# Shaping a minibinder against Immunity protein 50

A phenylalanine sits in a loop of Immunity protein 50 from Actinopolymorpha, offering its ring to a binder beside a stretch of strands rich in polar side chains. This site was the target of a 75-residue minibinder. Nothing here was measured: every structure and outcome is a prediction.

Target sequence: MDESAVLFEGCRPWTEPGASAYEPELLDGRMLHFHEMDLQRIEIEPEQRRLTLWLRWHPDWLPEEIRDSPVARIEPHGARVVDWQEEPVEDLPPGVGREVCGVDFYPPNLLHFQSFNVAFTARVRRVSLAVLPTER

Starting binder: PSKEQDKEFKRIAYKAIGLVHNHKKMSKEEVEKTLSELGKEVKEFKKLYGNLPQGESQYMIILKYYKKGLELAAQ

Predicted structure:
């Protein structure tokens, strides 16, 4: 009984057939494309077992239909980081920055996030996704 | 993704990003050669890895930069 299904809030569950974590579907039917966003920051609250990923749509690739909500927030809950890798941006080739490369979900409960400068894997119990007009 | 897939993704991505970032400092011949290589590499990456979960995301990134490279070269 320790393998409870992961709950998804704000988007269609990534465990459904045909669902995609890297191009998630919001509850209103809009599709996001994480590979068009940059990682702004990651907030880590280990005692609350919570991560917050703040992503911002790159201005050069921002579509008109999402213009008013250029921020995305991925919030894993019940999170335990099992692997974390970083490279300083100055060690990356010129032009390479903080762009999101992938968001993947591996059943039953592993979330993988990768940008060019940060990658991690975490076990999670719940994932919330929202789009916002600004960071909070 | 496997270590092999991720290494190949970064190799192609960094080449494509480098083209977009540096194209004005590159000769026409260098730009054309790099785009020719990228076109083949993007197709091969999709063929080998495109059906793997992270492979679609990685493909979309390298394709995005490749297309931008083509756009810049046409100016």
């Amino acid at each position: 009984m320790d393998e409870s299904a992961v709950l998804f809030e704000g988007c269609r569950p990534w465990t459904e057939p045909g669902a995609s974590a890297y191009e998630p579907e919001l509850l209103d039917g809009r599709m996001l494309h994480f590979h068009e966003m940059d990682l702004q920051r990651i907030e880590i609250e280990p005692e609350q077992r919570r991560l917050t990923l703040w992503l911002r749509w790159h201005p050069d690739w921002l579509p008109e239909e999402i213009r008013d909500s250029p921020v995305a927030r991925i919030e894993p809950h019940g999170a335990r980081v099992v692997d974390w890798q970083e490279e300083p941006v100055e060690d990356l080739p010129p032009g390479v920055g903080r762009e999101v490369c992938g968001v993947d979900f591996y059943p039953p409960n592993l979330l993988h996030f990768q940008s060019f400068n940060v990658a991690f894997t975490a076990r999670v119990r719940r994932v919330s996704l929202a789009v916002l007009p600004t960071e909070r | 993704p496997s270590k092999e897939q991720d290494k190949e993704f970064k190799r192609i991505a960094y080449k494509a990003i480098g083209l977009v970032h540096n194209h004005k400092k590159m000769s026409k011949e260098e730009v054309e050669k790099t785009l020719s290589e990228l076109g083949k590499e993007v197709k091969e990456f999709k063929k080998l890895y495109g059906n793997l979960p992270q492979g679609e995301s990685q493909y979309m990134i390298i394709l995005k930069y490749y297309k931008k490279g083509l756009e810049l070269a046409a100016q």

In the starting model, Phe9, Ala13, Tyr14 and Ile17 of the binder's first helix gathered around that ring, target Phe116. The binder's third helix lay against target Tyr22, His35, Glu99 and Cys101, and the loop leading into it reached target Asp104. Each variant carried one or two mutations in the binder and was compared with the baseline, the best design up to that point.

## The amino terminus and first helix

The first variant changed proline 1 to methionine and aspartate 6 to asparagine, and predicted affinity rose. Met1 only grazed target Gln114, much as the proline had, while Asn6 kept the aspartate's hydrogen bond to that glutamine. Shedding a negative charge may have suited this acidic target, but the contacts offered little explanation, and neither mutation could be credited alone. Both entered the baseline.

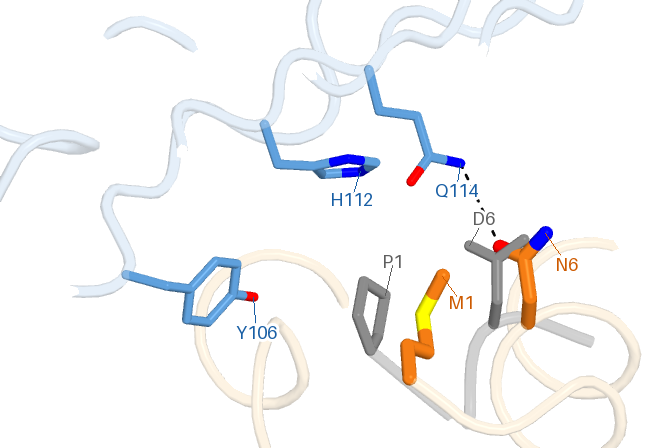
Proline 1 to methionine and aspartate 6 to asparagine, with old side chains gray, new ones orange and target Tyr106, His112 and Gln114 blue. Here and below, any dashes link polar atoms that lie close in one sampled model; the text goes by what most predictions agree on, which may be fewer bonds.

## The third helix near target Glu99

Mutating isoleucine 61 to tyrosine made computed binding drop sharply. The isoleucine had rested against target His35 and Cys101; the tyrosine touched Cys101 and Phe116 and hydrogen-bonded to Glu99. Although other polar contacts formed, binder Ile17 lost its hold on target Gly95, and binder His21 on both Pro94 and Gly95. In this setting, accommodating the ring may have disturbed the first helix. The baseline kept isoleucine.

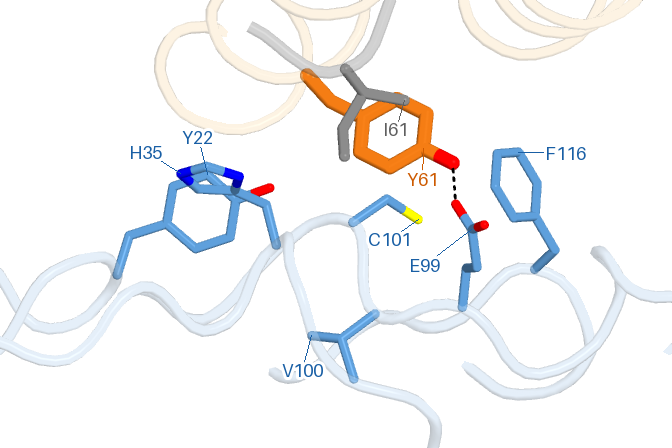
Isoleucine 61 to tyrosine, with target His35, Glu99, Cys101 and Phe116.

With tyrosine 65 to aspartate, the modelled interface deteriorated severely. Tyr65 had leaned against target Glu99 and hydrogen-bonded to it, whereas the variant could not be placed reliably on the target. Repulsion between carboxylates and loss of the ring were plausible causes, and the mutation was discarded.

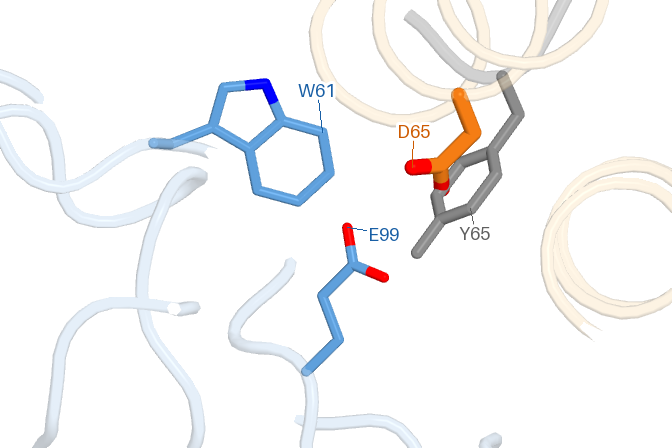
Tyrosine 65 to aspartate, with target Trp61 and Glu99.

## The loop and amino terminus along the target's strands

Predicted affinity increased when the next variant changed glutamine 54 to glycine. In the baseline, this loop glutamine had hydrogen-bonded to target Tyr106 and His112. Glycine bonded to Tyr106 through its backbone instead. Binder Met1 and Asn6 gained hydrogen bonds to target Gln85, and Met1 settled against His112, while the first helix gave up some contact with target Pro94 and Gly95. Removing the side chain probably let the binder sit differently on the strands. Gly54 was carried forward.

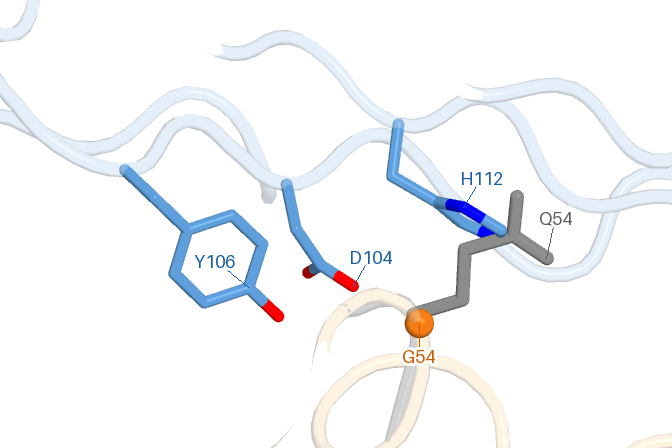
Glutamine 54 to glycine, with the old binder overlaid on the new pose near target Asp104, Tyr106 and His112.

Two reversions followed, methionine 1 to proline and glycine 54 to glutamine, and predicted binding was reduced. Pro1 lacked methionine's backbone bond to target Gln85 and only brushed His112, while Gln54 bonded to target Asp104 rather than Tyr106. Contacts with target Pro94 and Gly95 returned, but binder Asn6 lost Gln85 and binder Lys10 lost its links to target Glu87 and Phe116. The exchange was apparently a poor one, and the baseline stood.

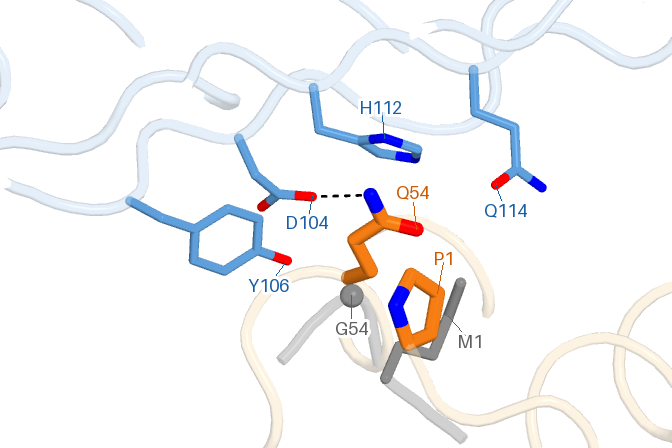
Methionine 1 to proline and glycine 54 to glutamine, with the old binder overlaid on the new pose near target Asp104, Tyr106, His112 and Gln114.

## Around target Phe116

Changing lysine 10 to asparagine caused a large fall in predicted affinity. From the first helix, the lysine had formed a salt bridge with target Glu87 and a hydrogen bond to the backbone of Phe116. Asparagine merely touched Glu87, and neighboring contacts rearranged. A long, positive side chain seemed necessary to reach both partners, and Lys10 stayed.

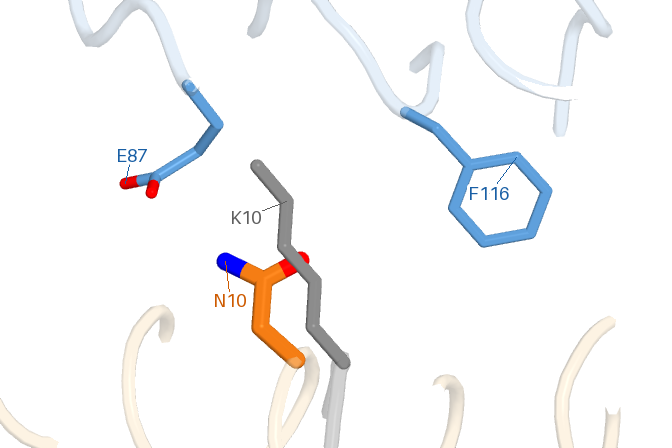
Lysine 10 to asparagine, with target Glu87 and Phe116.

Isoleucine 61 to tyrosine was then tried on the current baseline, and computed binding went up. Tyrosine retained the isoleucine's contacts with target Cys101 and Phe116, and also lay against Glu99 and hydrogen-bonded to it. Binder Lys64 and Tyr65 gave up their own bonds to that glutamate.

This variant differed from the earlier tyrosine variant only by Gly54. The glycine baseline had already loosened its grip on target Pro94 and Gly95, so it may have accepted the ring at less cost. A mutation's value can depend on the rest of the binder. Tyr61 joined the baseline.

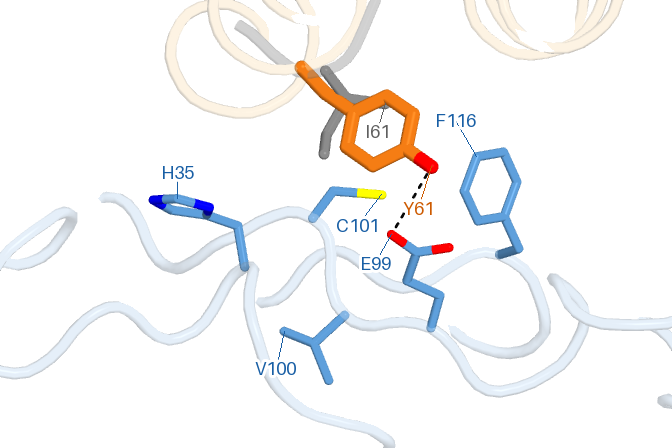
Isoleucine 61 to tyrosine, with target His35, Glu99, Cys101 and Phe116.

## The loop and helix beside target Asp104

Serine 57 to threonine left predicted binding essentially unchanged. Serine, early in the third helix, had hydrogen-bonded to target Asp104 and the backbone of Val103. Threonine kept the Asp104 bonds, lost the Val103 bond and added contact with target Cys101 and Gln114. The trade appeared even, so serine remained.

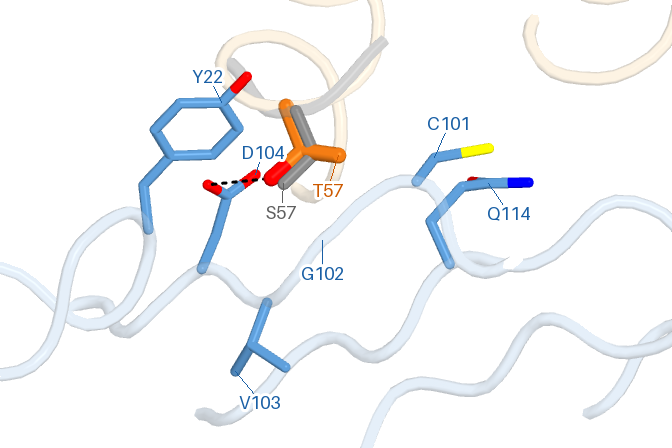
Serine 57 to threonine, with target Cys101, Val103, Asp104 and Gln114.

Computed binding went down steeply with glutamate 56 to proline. The glutamate had sat close to the like charge of target Asp104, and proline removed that pairing while scarcely reaching target Tyr106. However, binder Pro53 lost target Leu110, and binder Ser2 and Asn6 lost contacts with Gln85. Proline's rigid backbone may have altered the junction of loop and helix. It was not kept.

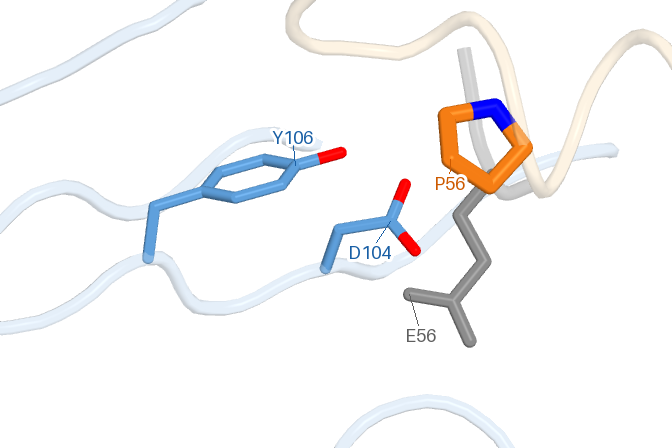
Glutamate 56 to proline, with target Asp104 and Tyr106.

Combining leucine 52 to methionine with glutamate 56 to lysine made no clear difference to predicted affinity. Met52 preserved leucine's backbone bond to target Tyr106. Lys56 rested against target Tyr22 without forming a salt bridge to Asp104. Unless the mutations offset each other, the glutamate's repulsion had cost little. Neither was adopted.

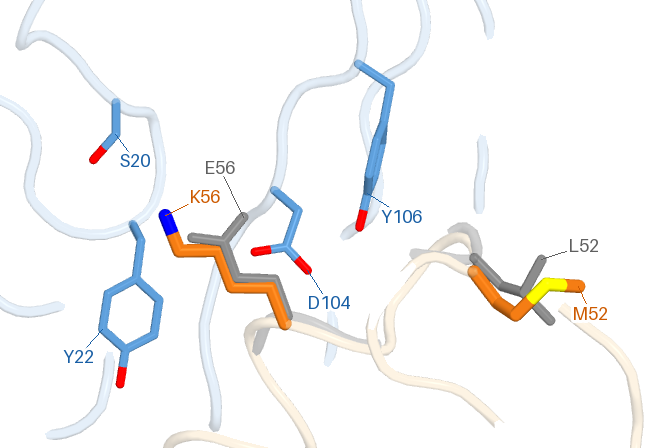
Leucine 52 to methionine and glutamate 56 to lysine, with target Tyr22, Asp104 and Tyr106.

Predicted affinity held about level after serine 57 to valine. Lacking a hydroxyl, valine lost the side-chain bonds to target Val103 and Asp104, but kept the backbone bond to Asp104 and added contact with target Cys101 and Gln114. As with threonine, extra packing seemed to compensate. The baseline retained serine.

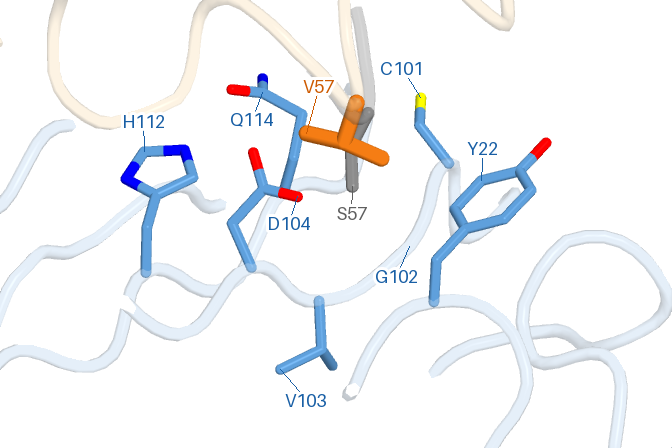
Serine 57 to valine, with target Cys101, Val103, Asp104 and Gln114.

For leucine 52 to alanine, computed binding stayed about the same. The backbone bond to target Tyr106 faded to a marginal contact, suggesting that neither this bond nor the leucine side chain contributed much. Leu52 was left in place.

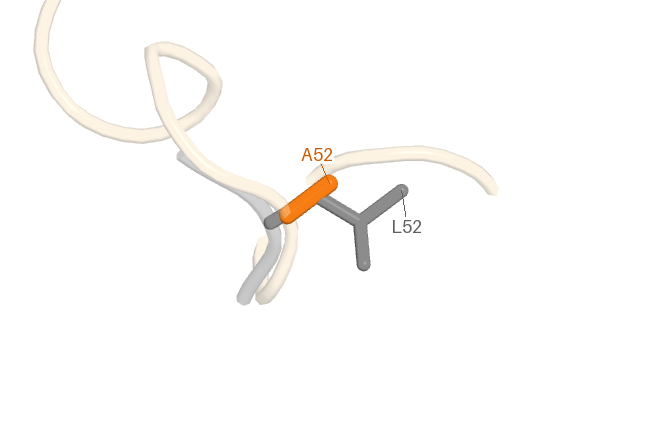
Leucine 52 to alanine, with no target residue near enough to be drawn.

## The footprint from target Gln85 to Leu110

Asparagine 6 to arginine, together with glycine 54 to glutamate, greatly reduced predicted binding. Asn6 had hydrogen-bonded to target Gln85 and Gln114, whereas arginine only skimmed Gln85 and Glu87. Glu54 kept the backbone bond to target Tyr106 and added a bond to His112, but binder Met1 and Ser2 lost their bonds to Gln85. Either larger side chain could have dislodged the amino terminus, and both were dropped.

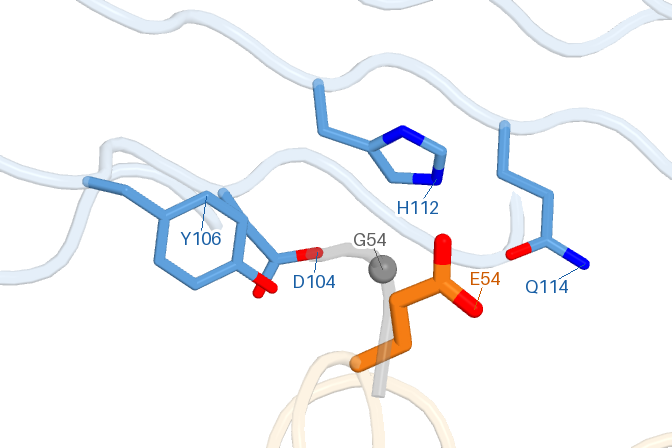
Glycine 54 to glutamate, with target Asp104, Tyr106, His112 and Gln114.

The modelled interface deteriorated markedly with glycine 55 to methionine and tyrosine 61 to isoleucine. Gly55 had lightly touched target Asp104 and Tyr106, and methionine found no consistent partner. Ile61 gained target His35 but lacked tyrosine's bond to Glu99 and contact with Phe116. The binder shifted, gaining contact with target Gly95 and Val96 while losing its bonds to Gln85. The blame could not be divided between the mutations, and the baseline was unaltered.

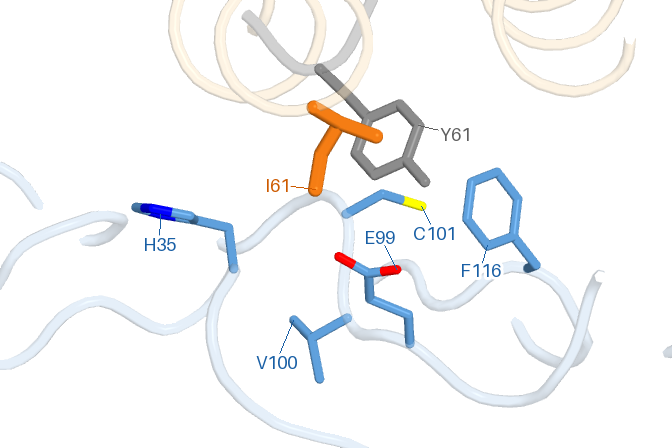
Tyrosine 61 to isoleucine, with target His35, Glu99, Cys101 and Phe116.

Pairing glycine 54 to leucine with glutamate 56 to aspartate sent computed binding far down. Leu54 nestled against target Gly102, His112, Phe113 and Gln114, and its backbone bonded to Asp104 instead of Tyr106. Asp56, no longer close to Asp104, made no lasting contact. Binder Met1 lost target His112, and binder Ser2 lost Gln85. Bulk at position 54 may again have displaced the amino terminus, although the aspartate could have contributed. Neither was retained.

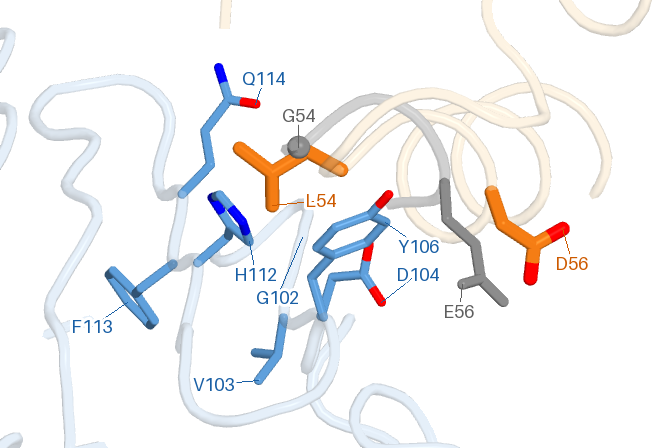
Glycine 54 to leucine and glutamate 56 to aspartate, with target Gly102, Asp104, Tyr106, His112 and Gln114.

After proline 53 to leucine, predicted affinity fell heavily. The proline had rested on target Leu110; leucine turned to His112 instead, and binder Ser2 and Asn6 lost their bonds to target Gln85. Proline probably held the loop in a shape compatible with those contacts, and it stayed.

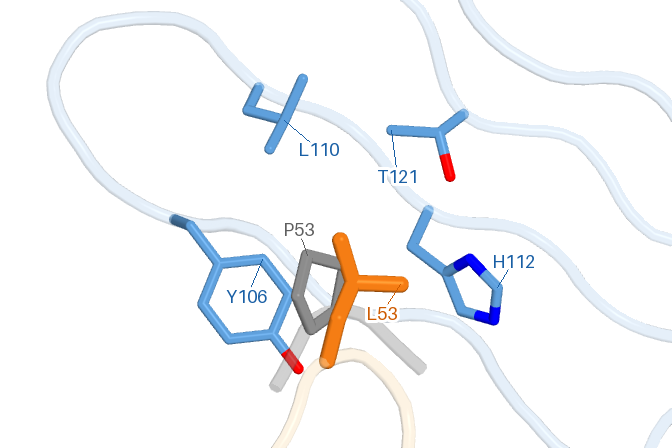
Proline 53 to leucine, with target Tyr106, Leu110 and His112.

## The whole interface

The best design carried proline 1 to methionine, aspartate 6 to asparagine, glutamine 54 to glycine and isoleucine 61 to tyrosine. Its predicted binding was greatly improved over the start, and its interface was modelled with confidence.

Final binder: MSKEQNKEFKRIAYKAIGLVHNHKKMSKEEVEKTLSELGKEVKEFKKLYGNLPGGESQYMYILKYYKKGLELAAQ

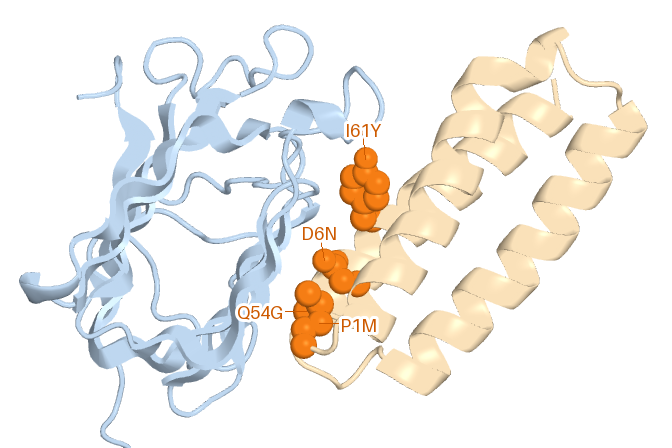
The final complex, with the target pale blue, the binder pale orange and side chains that differ from the start as orange spheres.

The predictions favored a binder that surrounded target Phe116 with Phe9, Ala13, Tyr14 and Tyr61, although the first three were never varied. They favored a long, positive side chain at position 10 for target Glu87 and, once Gly54 was present, tyrosine at 61 for target Glu99. Along the strands, they favored proline at 53 against target Leu110, glycine at 54 beside Tyr106, and hydrogen bonds to Gln85 from Asn6 and the backbone of Met1 and Ser2.

Binder position 52 tolerated methionine or alanine, and 57 accepted small polar or nonpolar side chains. The predictions argued against aspartate at 65, proline at 56 and, less directly, bulk at 54. Above all, they disfavored changes that won local contacts while loosening the binder's hold on target Gln85.